# Nanobody mutations against an Amnibacterium RNA methyltransferase

This site on an RNA methyltransferase from Amnibacterium posed a mixed chemical problem. A helix rich in small hydrophobic side chains ran beside glycine-containing loops and strands, with arginines at the edges. A binder had to cover nonpolar surface while accommodating charges and exposed backbone.

Target sequence: MADDPELAERVRALLRAVPDVVERRMFGSLGFLVGGVLRVGVGRHADHVMLARVPRSAEAAALVEPGVGRAIMRGRPVRGWLFLQDEAVASDDALARRVRLALDAEA

Starting nanobody sequence: QVQLQESGGGLVQAGGSLRLSCAASGSTSSIDASGWYRQAPGKEREFVAAILSDGTADYADSVKGRFTISRDNAKNTVYLQMNSLKPEDTAVYYCAVSFESEIFGGYWGQGTQVTVSS

Folding the sequences together gives this model.
């Protein structure tokens, strides 16, 4: 079970004023879709607690931060997606910044 | 063991220039993302600039137009050209990198002092 209901609620609160948010359970995670597009995934995995999109313009700055890495999907790194560890989303400000960037990211 | 060696700091008068360098050694792979942060006394560390291996760069608003980040991939080295320096730029500057062979970054240098006098 990879649920993280506390982190999910923190993300949900940040999205409360955003239109067209749908929550969908995905393998081991809770996905937050906006306008049918996955923006954030919340779930405790071995090496991350959150998956988030990131705009191309902000990718370099994100990747040097502690607890931030390129997402691995099907064994391969993918551009435009981040794995986030606990420390990268610990503060409300840090989480809010990640969610905001995920909403601004390209599809 | 990975080592980051920062250099190029020092004392400079307002309006002057400095070029910081950060060389990575001991890694089995190339730098993926790299950047610079700074911390003034009594303040939290703040983002300055970052660059990907393909040259895509991002800057803090306070340094846009004055600072330029660049990299030499063959030397695993990152540079920060700092022009039109102001006393407000006074801080310890830290290099930060991630490597292509690793998912997570978080490799940081020990910092180099930049002091800008009036």
């Amino acid at each position: 079970m990879a649920d993280d209901p506390e982190l999910a609620e923190r993300v949900r609160a940040l999205l409360r004023a955003v239109p067209d948010v749908v929550e969908r359970r995905m393998f081991g995670s809770l996905g937050f879709l906006v306008g049918g597009v996955l923006r954030v995934g919340v779930g405790r995995h071995a090496d991350h607690v959150m998956l988030a999109r990131v705009p191309r313009s902000a990718e370099a700055a994100a990747l040097v931060e502690p607890g931030v890495g390129r997402a691995i999907m099907r064994g391969r790194p993918v551009r435009g997606w981040l794995f986030l560890q606990d420390e990268a989303v610990a503060s409300d400000d840090a989480l809010a910044r990640r969610v905001r960037l995920a909403l601004d990211a390209e599809a | 063991q990975v080592q980051l060696q920062e250099s190029g700091g020092g004392l400079v008068q307002a309006g002057g220039s400095l070029r910081l360098s950060c060389a990575a050694s001991g890694s089995t792979s190339s730098i993926d993302a790299s950047g610079w942060y700074r911390q003034a006394p009594g303040k939290e560390r703040e983002f300055v600039a970052a660059i990907l291996s393909d040259g895509t760069a991002d800057y803090a608003d306070s340094v846009k137009g004055r600072f330029t980040i660049s990299r030499d991939n063959a030397k695993n080295t990152v540079y920060l050209q700092m022009n039109s320096l102001k006393p407000e730029d006074t801080a310890v500057y830290y290099c930060a990198v991630s490597f292509e062979s690793e998912i997570f970054g978080g490799y940081w240098g020990q910092g180099t002092q930049v002091t800008v006098s009036s």

All structures and outcomes here came from computation, not from experiments. A script chose the mutations, and each candidate was built on and compared with the best design so far, the incumbent. Mutated residues always belong to the nanobody, and numbering is sequential along each chain rather than by an antibody scheme.

## Ile51 to Asn, Gly105 to Val

Ile51 in CDR2 grazed target Ala60, and Gly105 in CDR3 grazed target Leu63 and Val68. The takeaway for this pair was that predicted binding deteriorated.

Asn51 still brushed Ala60 and Val105 brushed Val64. Binder Phe104 gained a backbone hydrogen bond, but Tyr37, Ala50 and Ile103 each lost some of their original packing. A branched side chain replacing glycine may have shifted CDR3.

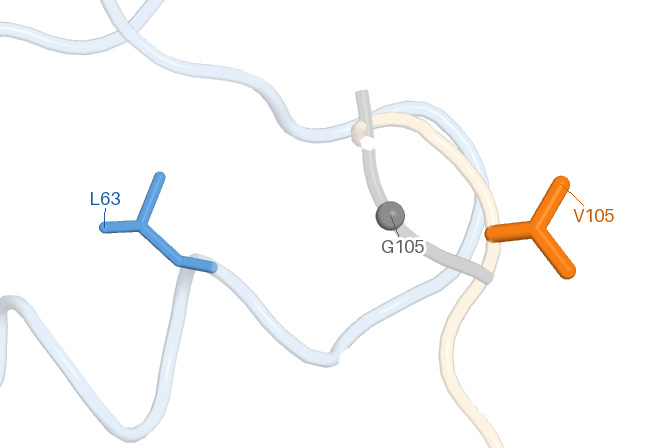
Gly105 to Val near target Leu63, with the old side chain gray, the new one orange and target residues blue. In every panel, a dashed line is a polar contact in that particular model; the discussion ignores those that don't recur across predictions.

## Ile51 to Val, Leu52 to Ile

In CDR2, Ile51 lay at the fringe of target Ala60, while Leu52 packed against Glu59 and Ala60. Under these mutations, the modelled interface became neither stronger nor weaker, and the incumbent stayed.

Val51 still grazed Ala60, Ile52 packed only on Ala60, and binder Gly106 gained a backbone hydrogen bond with target Val64. Similar aliphatic side chains seemed interchangeable here.

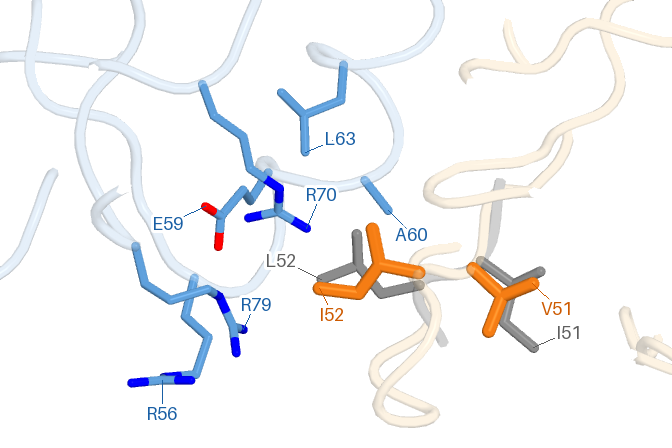
Leu52 to Ile and Ile51 to Val near target Glu59 and Ala60.

## Phe104 to His, Gly105 to Met

Phe104 in CDR3 lay across target Asp47, Gly67, Val68, Gly69, Phe83 and Gln85, while Gly105 skimmed Leu63 and Val68. The pair amounted to a large downgrade in predicted binding.

His104 only brushed Gly69. Met105 packed on Gly67, but binder Ile103 lost its hold on target Arg70 and Ile72. The more polar ring apparently left the patch with nothing covering it as well.

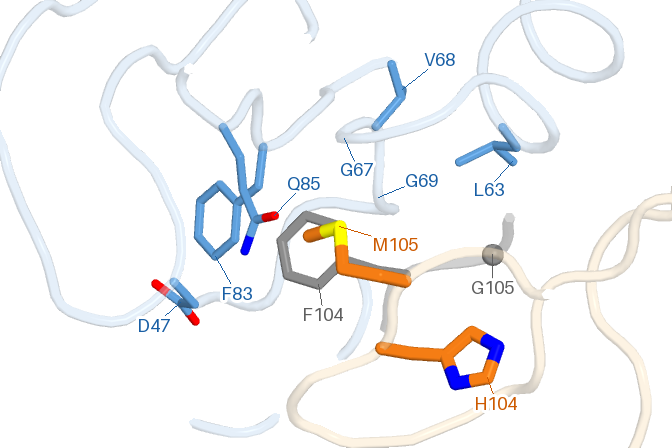
Phe104 to His and Gly105 to Met near target Gly67, Gly69 and Phe83.

## Ile51 to Phe, Val97 to Trp, Ile103 to Thr, Phe104 to Met

Ile51 grazed target Ala60, and Val97 in CDR3 grazed Val64. Ile103 packed on Gly69 and Ile72 and hydrogen-bonded backbone to backbone with Arg70, while Phe104 covered the Phe83 patch. The upshot was a steep fall in predicted binding.

No reliable pose emerged. Added bulk at 51 and 97 could have strained the nanobody, and the other mutations altered its CDR3 contacts, so blame could not be assigned.

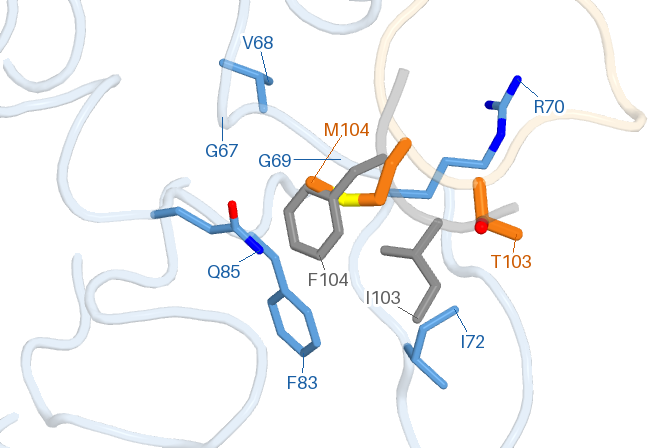
Phe104 to Met and Ile103 to Thr near target Arg70, Ile72 and Phe83.

## Ser98 to Ile, Phe104 to Val

Ser98 in CDR3 lightly touched target Leu63 and Val64, and Phe104 spanned the surface from Gly67 to Gln85. With these mutations, the computed interface became much weaker.

The complex had no dependable geometry. Valine may have lacked the reach to cover that surface, or isoleucine may have crowded the helix.

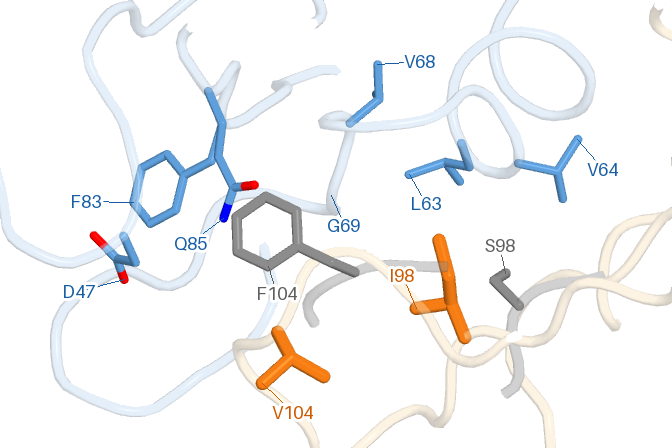
Phe104 to Val and Ser98 to Ile near target Leu63, Val64 and Phe83.

## Ile51 to Pro, Gly105 to Val

Ile51 made only glancing contact with target Ala60, as Gly105 did with Leu63 and Val68. This combination was a severe downgrade to expected binding.

It could not be placed with confidence. Val105 had done less harm alongside Asn51, which implicated proline. Its ring and missing amide hydrogen may have distorted the start of CDR2.

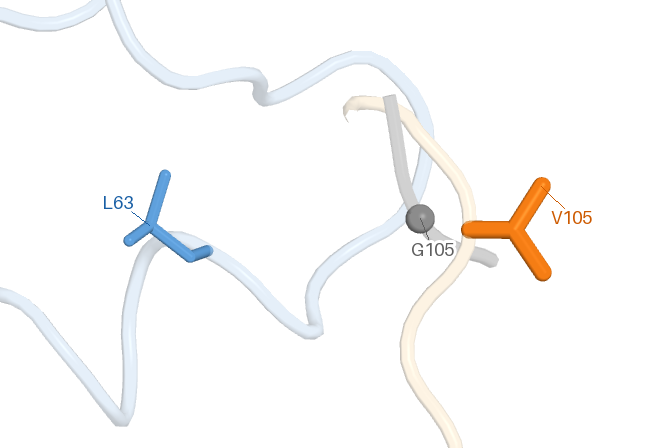
Gly105 to Val beside target Leu63.

## Asp32 to Trp, Asp54 to Trp, Ile103 to Tyr, Phe104 to Ser

Asp32 in CDR1 and Asp54 in CDR2 formed salt bridges with target Arg70 and Arg56, respectively. Ile103 and Phe104 packed around Gly69. The verdict was that predicted binding deteriorated sharply.

No convincing pose remained. Tryptophan could not supply the negative charge that had complemented the arginines, a plausible cost, although CDR3 changed at the same time.

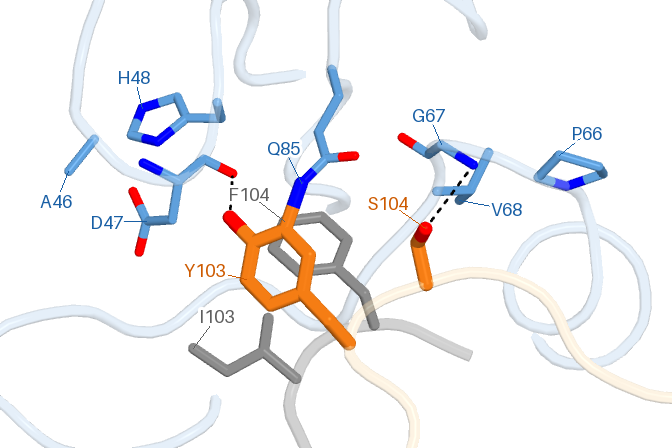
Phe104 to Ser and Ile103 to Tyr near target Asp47, Gly67 and Gln85.

## Asp58 to Tyr, Ile103 to Trp

Asp58 in CDR2 skirted target Ser57, Ala58 and Ala61. Ile103 rested on Gly69 and Ile72 and bonded to the Arg70 backbone. Under this pair, the modelled interface weakened greatly.

The binding mode became uncertain. Either aromatic ring may have been too large for its place.

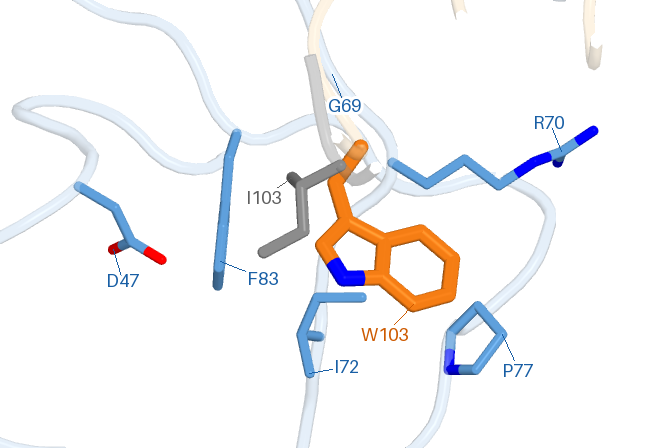
Ile103 to Trp near target Gly69, Arg70 and Ile72.

## Ala33 to Tyr, Phe104 to Val

Ala33 in CDR1 packed on target Leu63, and Phe104 on the patch around Phe83. Together the mutations were a major downgrade to predicted binding.

No trustworthy pose was found. Tyrosine probably needed more room than the helix allowed, but Val104 had already appeared in a much poorer candidate and could have been responsible.

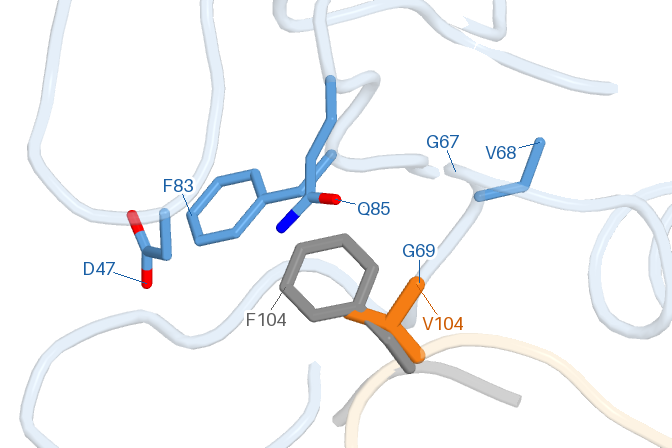
Phe104 to Val near target Val68, Gly69 and Phe83.

## Ala96 to Leu, Gly105 to Asp

Ala96, at the base of CDR3, packed on target Val64, while Gly105 brushed Leu63 and Val68. The takeaway was a decline in computed binding.

Leu96 kept the Val64 contact, but Asp105 found no stable partner. Binder Ala50 lost target Ala61, and Ile103 lost Gly69 and its Arg70 hydrogen bond. A carboxylate may have suited these nonpolar surroundings poorly, and every replacement of Gly105 so far had accompanied a loss.

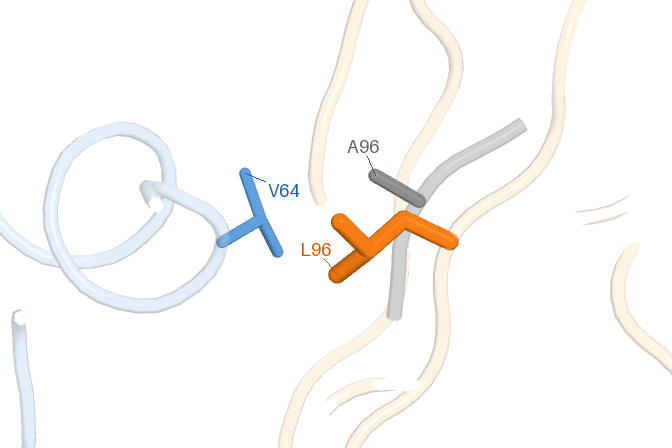
Ala96 to Leu beside target Val64.

## Thr56 to Ile, Glu100 to Leu, Ser101 to Arg, Ile103 to Val

Thr56 in CDR2 hydrogen-bonded to target Arg56. In CDR3, Glu100 and Ser101 had no consistent contacts, and Ile103 engaged Gly69, Arg70 and Ile72. Under these mutations, the predicted interface became stronger, and the candidate became the incumbent.

Ile56 packed against target Arg56, and Leu100 reached Pro77. Arg101 and Val103 had no lasting contacts. Binder Ser98 now packed on target Leu63, and Gly105 made a backbone hydrogen bond with Val68. Trading an idle charge for hydrophobic contact with proline plausibly helped, though no mutation was isolated.

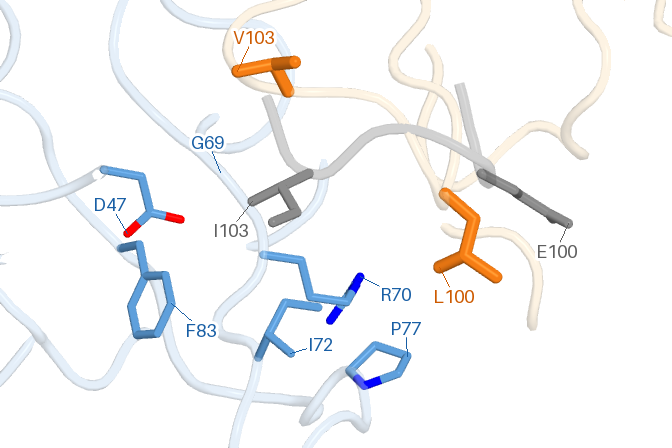
Ile103 to Val and Glu100 to Leu near target Ile72, Pro77 and Phe83.

## Phe104 to Gly, Gly106 to Leu

Phe104 still covered target Asp47, Gly67 through Gly69, Phe83 and Gln85. Gly106, also in CDR3, shared a backbone hydrogen bond with Val64. The pair was a large upgrade to predicted binding and was carried forward in the new incumbent.

Gly104 only skimmed the surface, while Leu106 packed on target Val64, Glu65 and Pro66. Binder Tyr37, Ser98 and Arg101 gained hydrogen bonds to the backbones of Val64, Leu63 and Gly75, respectively, although some contacts with Ala60 and Ala61 were lost.

Val103 now occupied part of the ring's former patch. Glycine's flexibility may have let the loop resettle while leucine added an anchor, a combination that earlier replacements of Phe104 lacked. Neither mutation was tried alone.

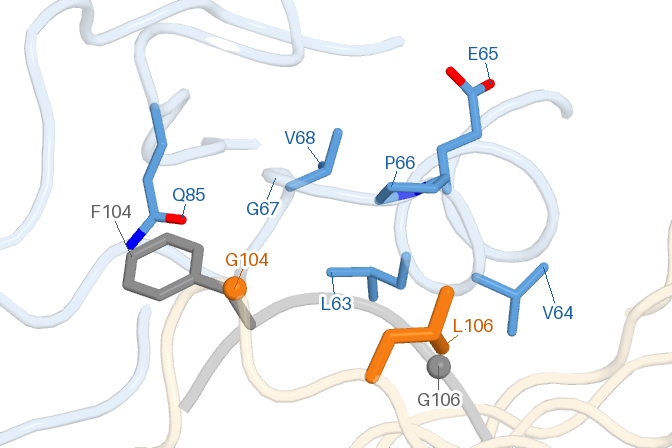
Phe104 to Gly and Gly106 to Leu near target Val64, Glu65, Pro66 and Gly67.

## Ala33 to Trp, Ser34 to Asn

In CDR1, Ala33 sat against target Leu63 and Ser34 grazed Val64. The result was a sharp deterioration in expected binding.

No pose was reliable. As with tyrosine at 33, a large ring may have held the nanobody off the helix, though Asn34 could have contributed.

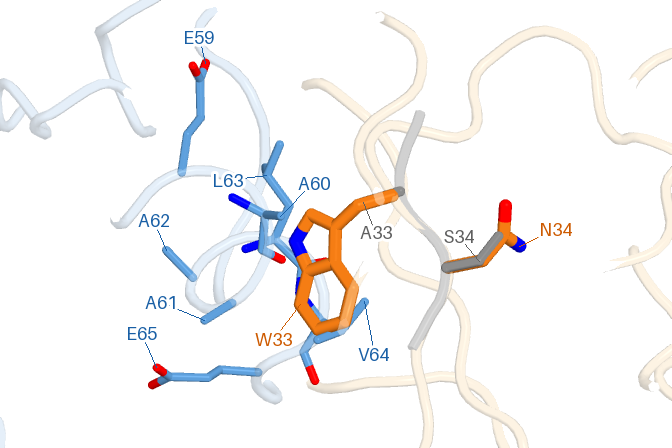
Ala33 to Trp and Ser34 to Asn near target Leu63 and Val64, laid onto the incumbent's pose.

## Asp32 to Gln, Ala33 to Ser, Gly35 to Ser, Ser98 to Thr

Asp32 packed and paired charges with target Arg70, Ala33 contacted Leu63, and Gly35 in CDR1 brushed Val64. Ser98 hydrogen-bonded to the Leu63 backbone. With these mutations, the modelled interface became far weaker.

The placement was uncertain. Glutamine removed the salt bridge's negative charge, and the other mutations added bulk or polarity beside the helix, so several modest costs may have accumulated.

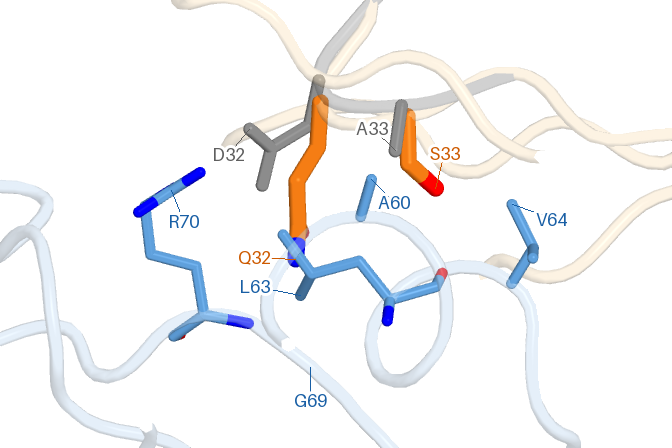
Asp32 to Gln and Ala33 to Ser near target Leu63 and Arg70, laid onto the incumbent's pose.

## Ala33 to Phe, Val103 to His

Ala33 packed on target Leu63. Val103 packed on Asp47, Phe83 and Gln85, with its backbone hydrogen-bonded to Gln85. The pair was a heavy downgrade to computed binding.

No credible pose resulted. Phenylalanine may have crowded Leu63, and the larger, polar histidine may have fitted valine's niche badly.

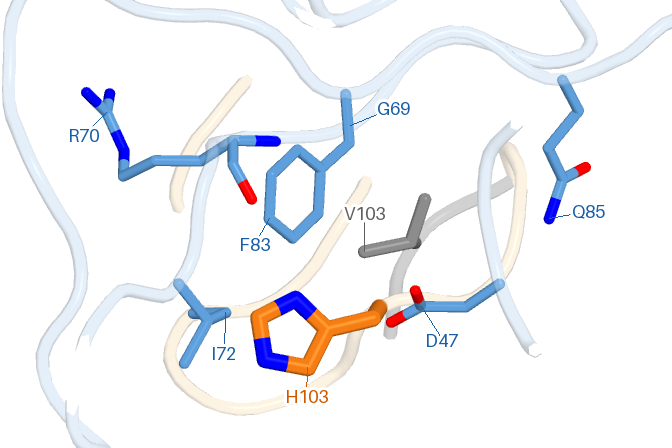
Val103 to His near target Asp47, Phe83 and Gln85, laid onto the incumbent's pose.

## Leu52 to Phe, Gly104 to Tyr

Leu52 packed against target Glu59 and Ala60, while Gly104 skimmed Gly67, Val68, Gly69 and Gln85. The takeaway was that predicted binding fell steeply.

The model settled on no clear pose. With Val103 on the old patch, there may no longer have been room for a ring at 104, although Phe52 could also have crowded the helix.

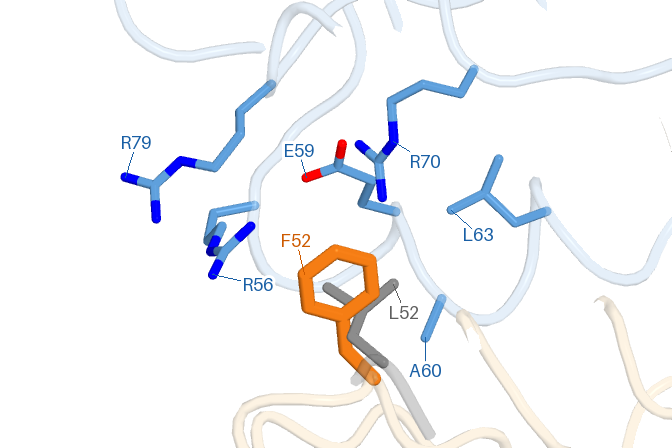
Leu52 to Phe near target Glu59 and Ala60.

## What the predictions favored at this site

The best design carried Thr56 to Ile, Glu100 to Leu, Ser101 to Arg, Ile103 to Val, Phe104 to Gly and Gly106 to Leu. It had a confidently modelled interface and far better predicted binding than the start.

Final nanobody sequence: QVQLQESGGGLVQAGGSLRLSCAASGSTSSIDASGWYRQAPGKEREFVAAILSDGIADYADSVKGRFTISRDNAKNTVYLQMNSLKPEDTAVYYCAVSFLREVGGLYWGQGTQVTVSS

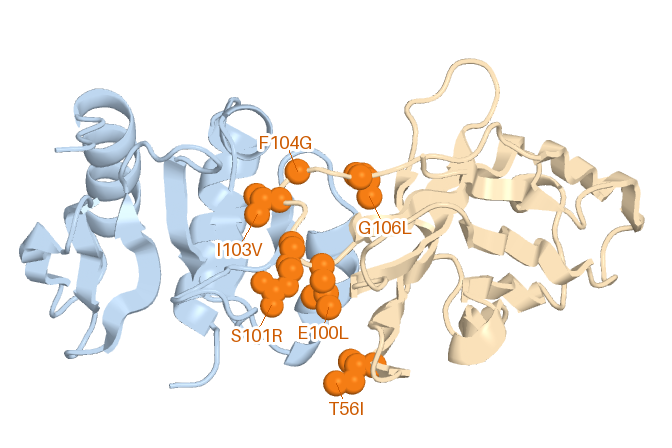
The final complex, with the target pale blue, the nanobody pale orange and side chains that differ from the start as orange spheres.

Along the target helix, the predictions favored close nonpolar packing: binder Ile56 on Arg56, Leu52 and Ala50 on Ala60, Ala33 on Leu63, and framework Phe47 and Tyr37 on Ala61 and Val64. In CDR3 they favored aliphatic side chains, with Leu100 on target Pro77, Val103 on Phe83 and Leu106 on Val64 through Pro66, plus glycines at 104 and 105.

Polar groups had specific partners. Binder Asp32 paired with target Arg70, and Asp54 ended up paired with Arg79. Tyr37, Ser98 and Arg101 hydrogen-bonded to target backbone.

Because mutations came in groups, the cautions were inferences. The predictions disfavored aromatic rings at 33 and 103, proline at 51, side chains at 105, loss of the charge at 32, and removal of Phe104 without other packing to compensate.